Student: The target is a DUF4411 family protein, with this sequence: MNGGPGLFEIEARYCIDTNVLVSFLSESDAEYYGADIFPEHWALIERLVTSGEMVAPRQIEYELTGHAKKHAKIGLWLRRNDHMFRDLGGSDELRLAKAIVNKYDAYGRNTNYLGDLEVMVLAGARGLTVVSMEVGLQQAGQRRPKIPNVCADFGIACLSVSGFLRAEKQLAK

The starting binder is a nanobody, numbered sequentially along its chain: EVQLVESGGGLVQAGESLRLSCAASGSSGSFNLQGWYRQPPGKQREGVAAITALGIEIYAESVKGRFAISKANAKNTVYLQMNSLRPEDTAVYYCKVRHNPVNYWGQGTQVTVSS

Structure prediction before any mutation:
Amino acid sequence: MNGGPGLFEIEARYCIDTNVLVSFLSESDAEYYGADIFPEHWALIERLVTSGEMVAPRQIEYELTGHAKKHAKIGLWLRRNDHMFRDLGGSDELRLAKAIVNKYDAYGRNTNYLGDLEVMVLAGARGLTVVSMEVGLQQAGQRRPKIPNVCADFGIACLSVSGFLRAEKQLAK
Amino acid sequence: EVQLVESGGGLVQAGESLRLSCAASGSSGSFNLQGWYRQPPGKQREGVAAITALGIEIYAESVKGRFAISKANAKNTVYLQMNSLRPEDTAVYYCKVRHNPVNYWGQGTQVTVSS
């Protein structure tokens, strides 16, 4: 059990995945939440990261590095915001990861889902809200349940990007 | 609009025990995190112990083996059992609950451990 400062987050409320950050940072693609179209939403994310309220597991940093060649803002973001990324590896985190993988084995067999798994594990282990672009509909033929479905099954709070924005708008009132 | 009522603080001798309680009202939902933080005299607030909705218990290294966190969901109450108290445990202890996405804090209860 690790009792260091990273486990006791005074301010942390949200855990964010790669696709949300890419969506806000991309200027060249038809992304749902591009910063050039919605600068006030990006300013909110910047403020939450700066305040320590929004965090992500280290795996998300790795995934974002892969995007930095295509989206220059992502590289700048990573240099400014290395403090938002959290290492995982405590026994409770491993136990939760195993529990998820035991129930939804796709998350253990495909390394493309490692970031998704770590986001849910960090949020569950530290009581944070996952912010995800994934839609929670279960359809016939799906190979894995989506992040909102897994979160609901494991009692992990999860919001869509629009739900996150609404929640923050209500709090600012 | 969650309201937190802390109790159980006080003055004790080193080596003794105290049990802190934090009752929450004003919420119809479950909490994602319930825990205890403390602010020692002249220092920044620091985490002591927390328990998540999943039952994961988190402890600061300085209190492992001496403190135990627990909760009673039916009462919306989180407890901190503090054993083998030391003068360096002297602090204002704050209850924190998270009803996502909002953190709520108690007003604090003083714990003083004399040598």
């Amino acid at each position: 059990m690790n009792g260091g400062p990273g486990l006791f987050e005074i301010e942390a409320r949200y855990c964010i995945d790669t696709n949300v950050l890419v969506s806000f940072l991309s200027e060249s693609d038809a992304e749902y939440y591009g910063a050039d179209i919605f600068p006030e939403h990006w300013a909110l994310i910047e403020r939450l990261v700066t305040s320590g309220e929004m965090v992500a597991p280290r795996q998300i940093e790795y995934e974002l590095t892969g995007h930095a060649k295509k989206h220059a803002k992502i590289g700048l973001w990573l240099r400014r915001n290395d403090h938002m990324f959290r290492d995982l590896g405590g026994s409770d985190e491993l136990r939760l990861a195993k529990a998820i993988v035991n129930k939804y084995d796709a998350y253990g067999r495909n390394t493309n889902y490692l970031g998704d798994l770590e986001v849910m594990v960090l949020a569950g282990a530290r009581g944070l809200t996952v912010v995800s672009m994934e839609v929670g509909l279960q359809q016939a033929g799906q190979r894995r349940p989506k992040i909102p479905n897994v979160c609901a099954d494991f009692g992990i709070a999860c919001l869509s990007v629009s739900g996150f924005l609404r929640a923050e708008k209500q709090l600012a009132k | 609009e969650v309201q937190l009522v802390e109790s159980g603080g006080g003055l004790v001798q080193a080596g003794e025990s105290l049990r802190l309680s934090c009752a929450a009202s004003g919420s119809s939902g479950s909490f994602n995190l319930q825990g205890w933080y403390r602010q020692p005299p002249g220092k920044q607030r620091e985490g002591v112990a927390a328990i998540t909705a999943l039952g994961i218990e988190i402890y600061a290294e300085s209190v492992k083996g001496r403190f135990a966190i627990s909760k009673a969901n039916a009462k919306n109450t989180v407890y901190l059992q503090m054993n083998s108290l030391r003068p360096e445990d002297t602090a204002v202890y704050y209850c924190k609950v998270r009803h996502n996405p909002v953190n709520y804090w108690g007003q604090g209860t003083q714990v003083t451990v004399s040598s």

How does it sit?

Tutor: In CDR2, T52 rests against target R126, L54 against target L96 and G124, and I56 against target D92 and A125. Binder I58 and framework Y37 meet a target loop at F8. In CDR3, K96, R98 and P101 hydrogen-bond along target residues I10 to R13, N100 bonds to target T129, and P101 and V102 touch a target helix at L171. All structures and binding outcomes here are computer predictions, not measurements.

Student: Call the best design so far the baseline. Would the replacement T52G be a step backward?

Tutor: Yes, predicted binding worsens. Glycine removes the side chain that lies against target R126, which may cost support and loosen CDR2. The variant has no reliable placement, so that is an inference.

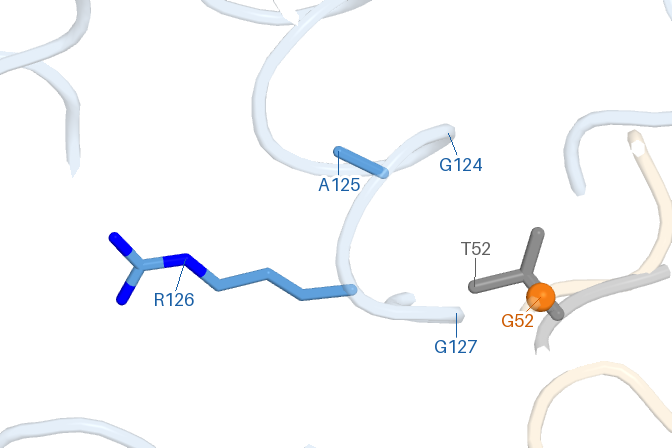
Binder T52G beside target G124 to G127, with the old side chain gray, the new residue orange and target residues blue. The close-ups each come from a single predicted structure, whose polar contacts are dashed; the text goes by what most predictions agree on, which may be fewer bonds.

Student: I'm deciding whether to order P101L. Is it expected to bind better or worse than the baseline?

Tutor: Worse; modelled binding drops. Proline touches target A167 and L171 while its backbone bonds to target R13. Leucine may fit that space poorly, though its contacts are uncertain.

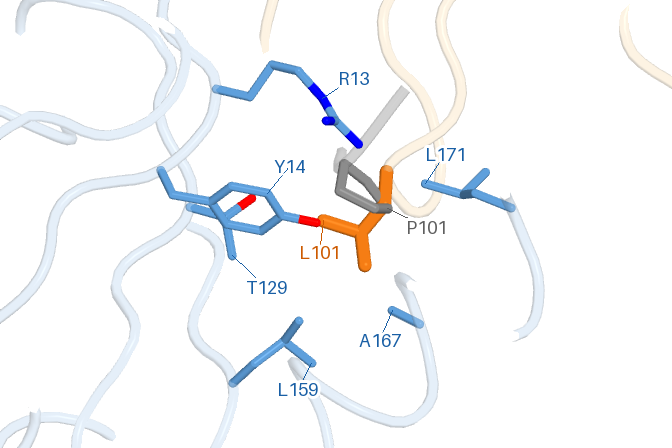
Binder P101L with target R13, A167 and L171.

Student: Does T52Y hurt or help?

Tutor: It hurts predicted binding. No dependable arrangement emerges, but a large ring may be too much where compact threonine meets target R126.

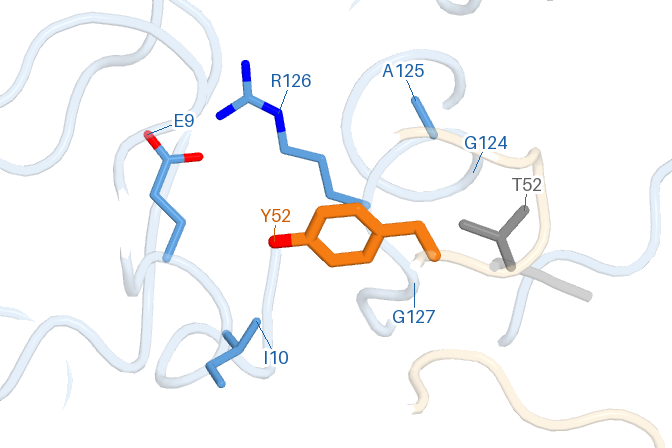
Binder T52Y with target E9, I10 and R126.

Student: How does A50W compare with the baseline in affinity?

Tutor: It falls short in the prediction. Alanine only grazes target F8, but a light contact need not mean room for tryptophan. Crowding is plausible, although the variant cannot be placed with confidence.

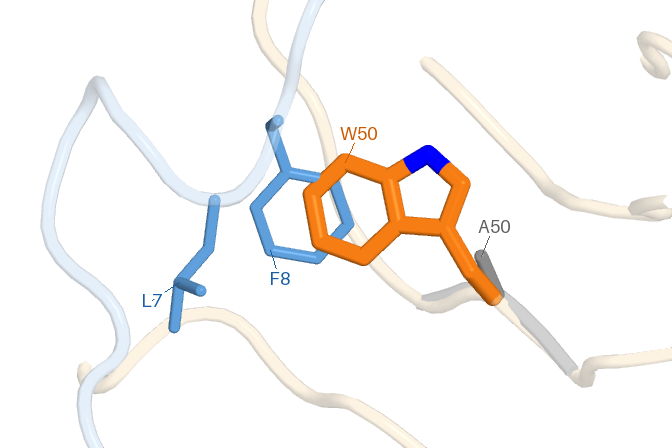
Binder A50W, laid onto the earlier design's pose, near target L7 and F8.

Student: Can I56T out-bind the baseline?

Tutor: No, it is predicted to bind less well. Isoleucine lies against target D92 and A125. The new geometry is unclear, but smaller, more polar threonine probably covers that surface less effectively.

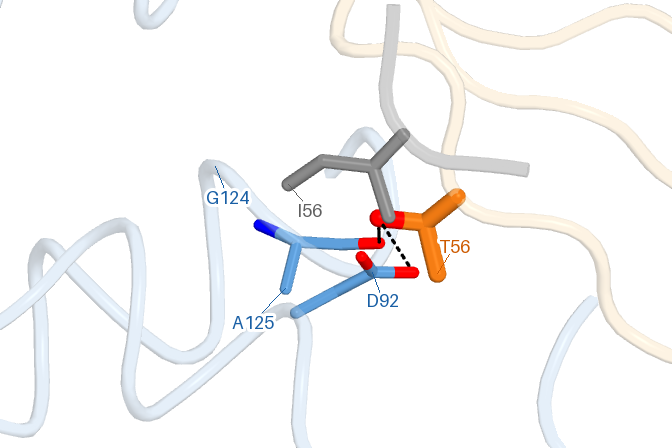
Binder I56T with target D92, G124 and A125.

Student: Would L54F set the binder back?

Tutor: Yes, computed binding weakens. Leucine nestles against target L96 and G124, where a broad, rigid ring may not fit. There is no trustworthy structure to confirm that.

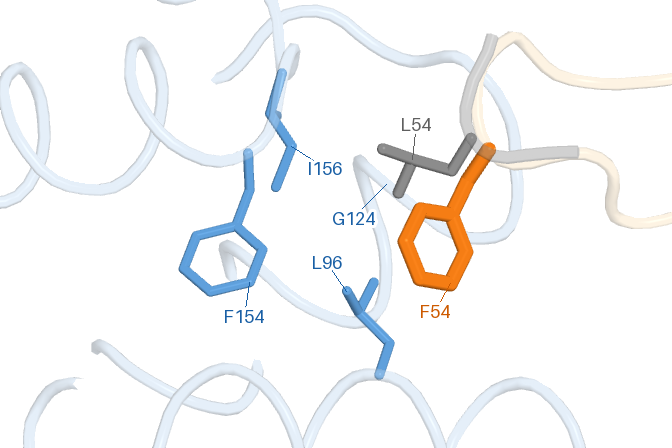
Binder L54F with target L96, G124, F154 and I156.

Student: If I order I56F, should I expect better or worse binding?

Tutor: Far better; predicted binding improves greatly. Phenylalanine keeps the contacts with target D92 and A125 and extends to L96 and G124, suggesting that its flat nonpolar face spans these helical surfaces well. Elsewhere, binder L54 reaches target G155, binder N32 bonds to target T129, and binder N100 bonds to the backbone of target R13. I56F joins the baseline.

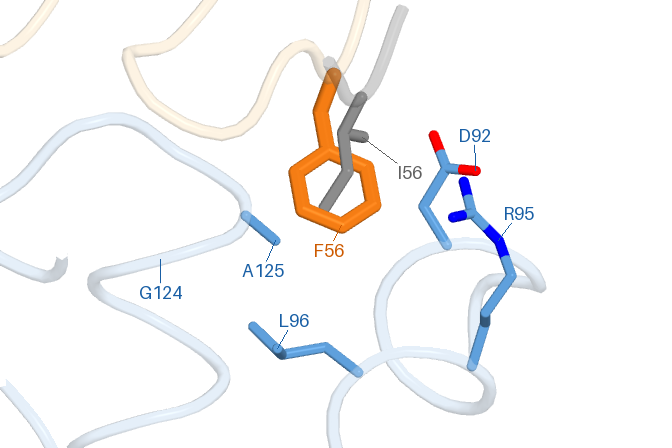
Binder I56F with target D92, L96, G124 and A125.

Student: Say whether I58R hurts or helps on that baseline.

Tutor: It hurts modelled binding. In place of isoleucine, which meets target F8 in the starting design, arginine forms a salt bridge with target E93 but also presses against the positively charged target R126. Repulsion may outweigh the bridge. Among other shifts, binder F56 gains target R95 but loses G124.

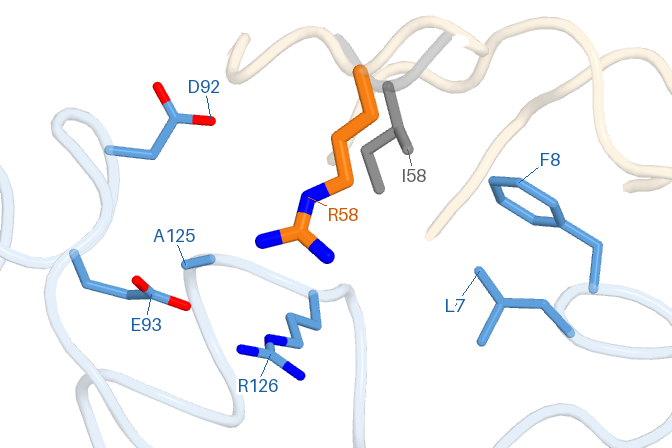
Binder I58R with target F8, E93 and R126.

Student: How does the affinity of F56L compare with the baseline's?

Tutor: It is predicted to fall far short. The ring touching target D92, L96, G124 and A125 is gone, and no convincing pose remains. Leucine is hydrophobic too, so the ring's size and shape probably matter.

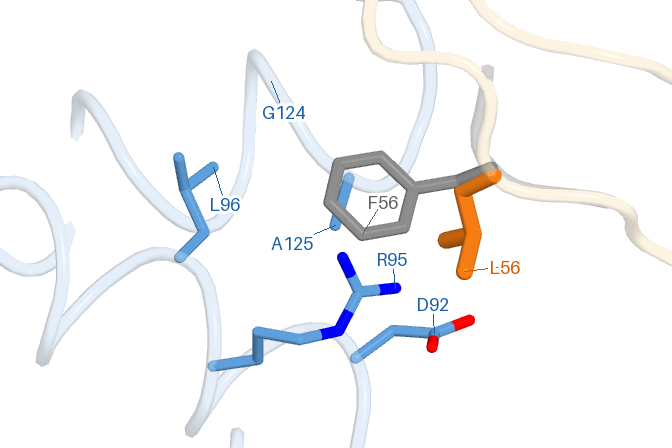
Binder F56L, laid onto the earlier design's pose, with target D92, L96, G124 and A125.

Student: Can V102L beat the baseline?

Tutor: No, its computed binding is weaker. Valine only brushes target R13 and L171 in this baseline. Leucine engages L171 more fully, but binder N100 loses its bond to the backbone of target R13. Closer packing at one spot may disturb the neighbouring loop.

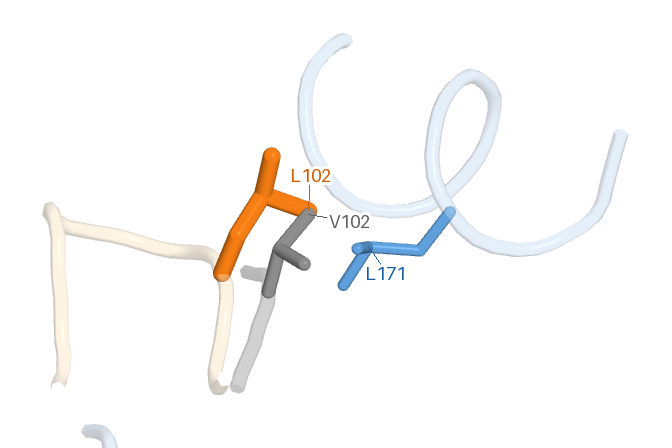
Binder V102L beside target L171.

Student: This round returns to L54F, now alongside F56. Is it a step backward?

Tutor: Yes, a large one in predicted binding. Leucine now sits among target L96, G124, G155 and I156, and the variant again finds no credible placement. Two setbacks suggest that this recess suits leucine's shape better than a ring.

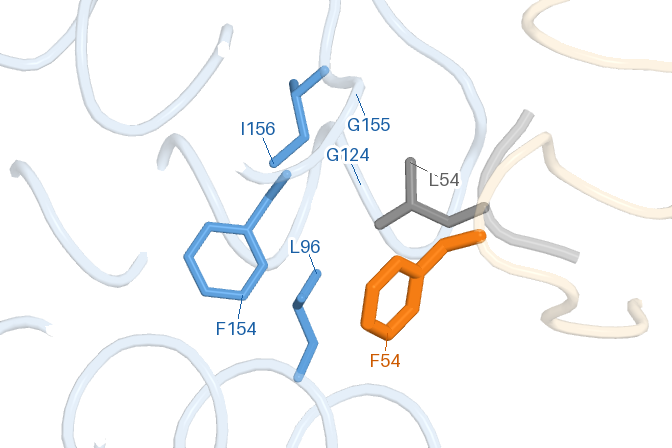
Binder L54F with target L96, G124, G155 and I156.

Student: I'm considering ordering Y59K. Better or worse than the baseline?

Tutor: Neither; predicted binding is about the same. Tyrosine and lysine both merely skim target F8, so this position seems peripheral. Binder L54 loses contact with target G124, and binder R98 a bond to target I10, without evident cost. The baseline keeps Y59.

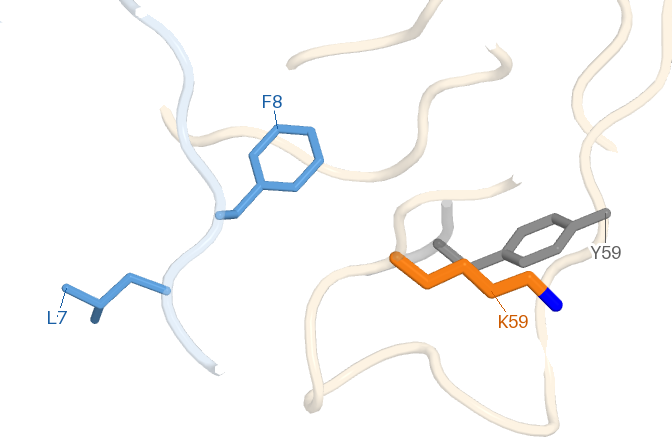
Binder Y59K near target L7 and F8.

Student: Does L33F, in CDR1, help or hurt?

Tutor: It hurts, by the prediction. Leucine scarcely reaches target R126, and phenylalanine only grazes R126 and G127. Binder Y37 and K96 gain bonds to the backbone of target E9, while binder N32 and R98 lose theirs to target T129 and I10, respectively. The ring may shift the interface without adding much, but these mixed changes give no clear cause.

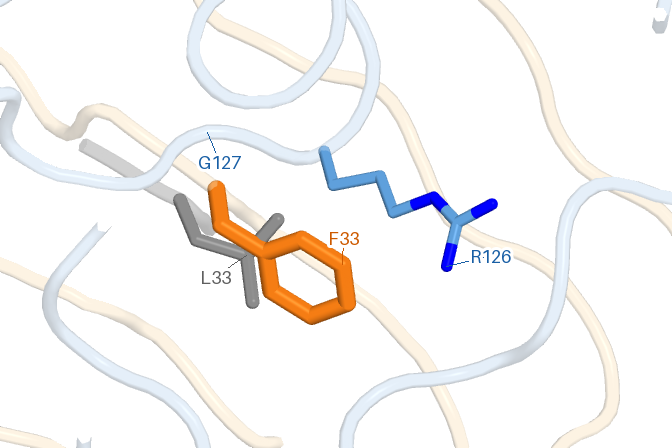
Binder L33F beside target R126 and G127.

Student: How does T52S measure up to the baseline in affinity?

Tutor: Its modelled affinity is lower. Serine bonds to the backbone of target G124, but threonine's packing against target R126 and G127 disappears, and binder L54 leaves target G155. Taken with glycine and tyrosine, this suggests a closely sized site where threonine's methyl group counts.

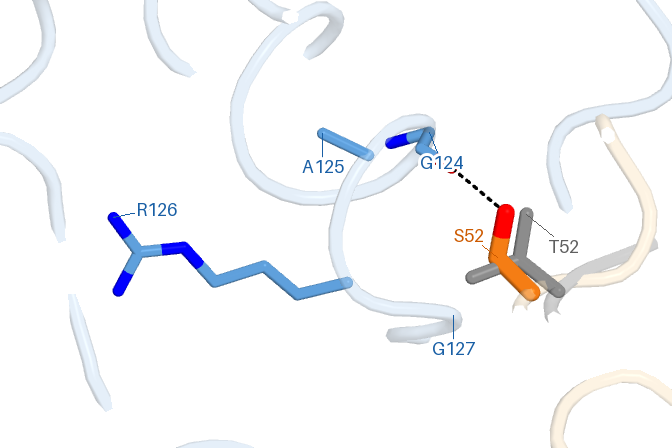
Binder T52S with target G124, R126 and G127.

Student: Can P101I out-bind the baseline?

Tutor: No, it ties in the prediction. Isoleucine preserves the backbone bond to target R13 and the contacts with target A167 and L171. It adds target Y14, but neighbouring binder N100 loses its hold on target R13 and Y14, perhaps cancelling the gain. Proline stays, though it appears replaceable. Leucine's poorer showing could reflect its different branching or the earlier baseline.

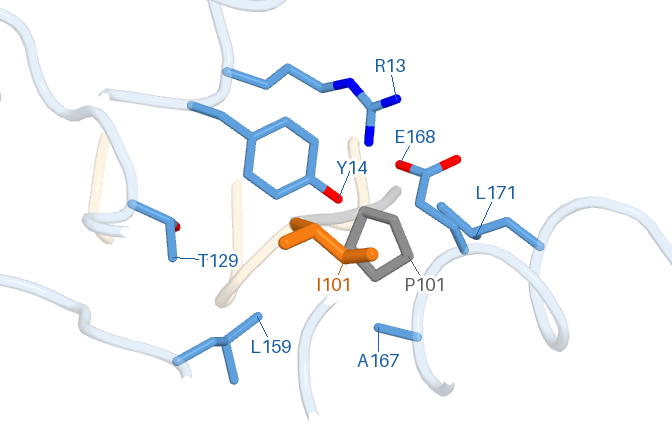
Binder P101I with target R13, Y14, A167 and L171.

Student: Would N100G be a step backward?

Tutor: No, a step forward in predicted binding. Asparagine bonds to target T129 and the backbone of R13, and touches target Y14. Glycine gives up that side chain and bonds to T129 through its own backbone. Binder P101 trades target A167 for the strand residues Y14 and L159, while binder N32 gives up its T129 bond and settles against target G127. Glycine's small size and backbone freedom may let CDR3 lie more snugly on the strands. N100G is carried forward.

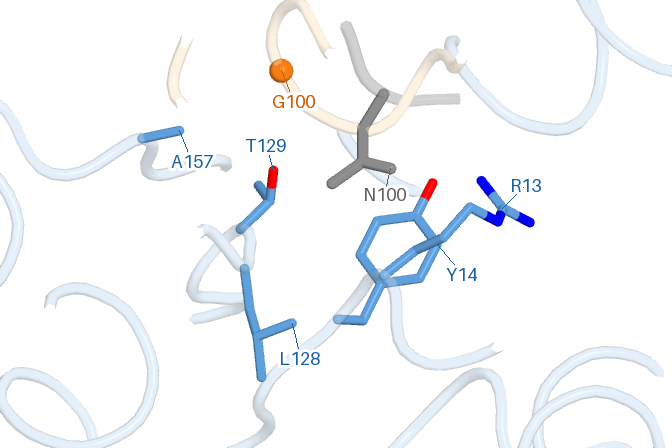
Binder N100G with target R13, Y14 and T129.

Student: Suppose I order V102I on that baseline. Does it bind better or worse?

Tutor: Neither; computed binding is about level. Both side chains rest on target L171, and a new bond from binder Y37 to target E11 brings no clear benefit. Isoleucine branches next to the backbone as valine does, which may be why it is tolerated better than leucine, although the baselines differ. V102 stays.

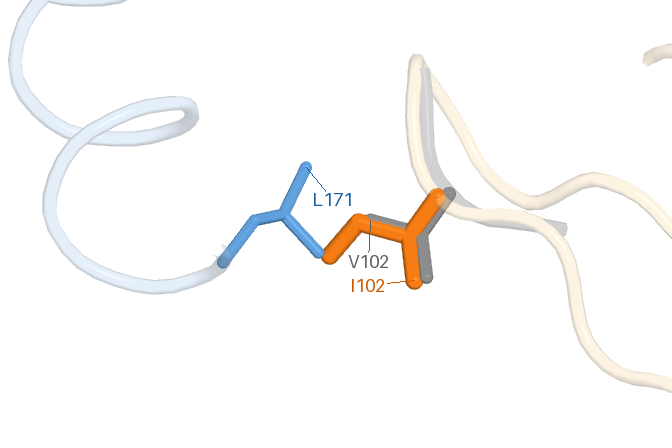
Binder V102I beside target L171.

Student: Which design comes out best overall?

Tutor: The one carrying I56F and N100G. It is predicted to bind far better than the start, with moderate confidence in the modelled interface. Its sequence is: EVQLVESGGGLVQAGESLRLSCAASGSSGSFNLQGWYRQPPGKQREGVAAITALGFEIYAESVKGRFAISKANAKNTVYLQMNSLRPEDTAVYYCKVRHGPVNYWGQGTQVTVSS

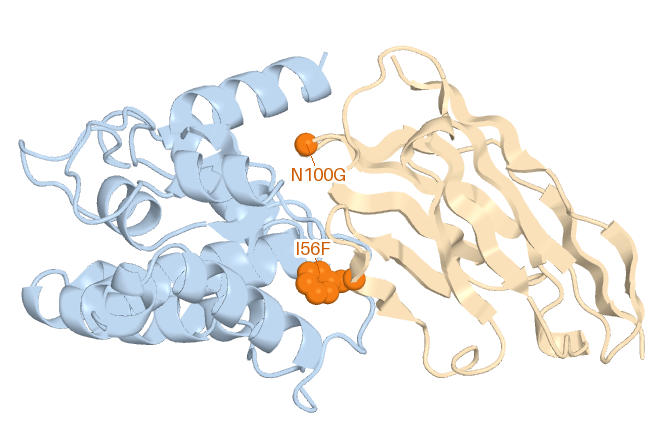
The whole final complex, with the target pale blue, the binder pale orange and the replacements I56F and N100G as orange spheres.

Student: What does this target want from a binder?

Tutor: The predictions favor a closely fitted CDR2: phenylalanine at 56 across target D92, L96, G124 and A125, leucine at 54 against target L96 and G124, and threonine at 52 against target R126.

In CDR3, they favor glycine at 100, with its backbone bonded to target T129. Proline at 101 covers target Y14 and L159, with isoleucine a match at least alongside N100, and valine or isoleucine at 102 meets target L171. Binder R98 bonds to the backbone of target A12 and G127, binder N32 and L33 also meet G127, and binder Y37 lies on target F8 and I10, though no round tests replacements of R98, N32 or Y37.

The predictions argue against the aromatic replacements tried at binder positions 33, 50, 52 and 54, trimming 52 or 56, leucine at 101 or 102, and arginine at 58 beside target R126. An extra hydrogen bond or salt bridge is not enough by itself: the favored side chains appear to be those that fit their own patch and let their neighbours sit well.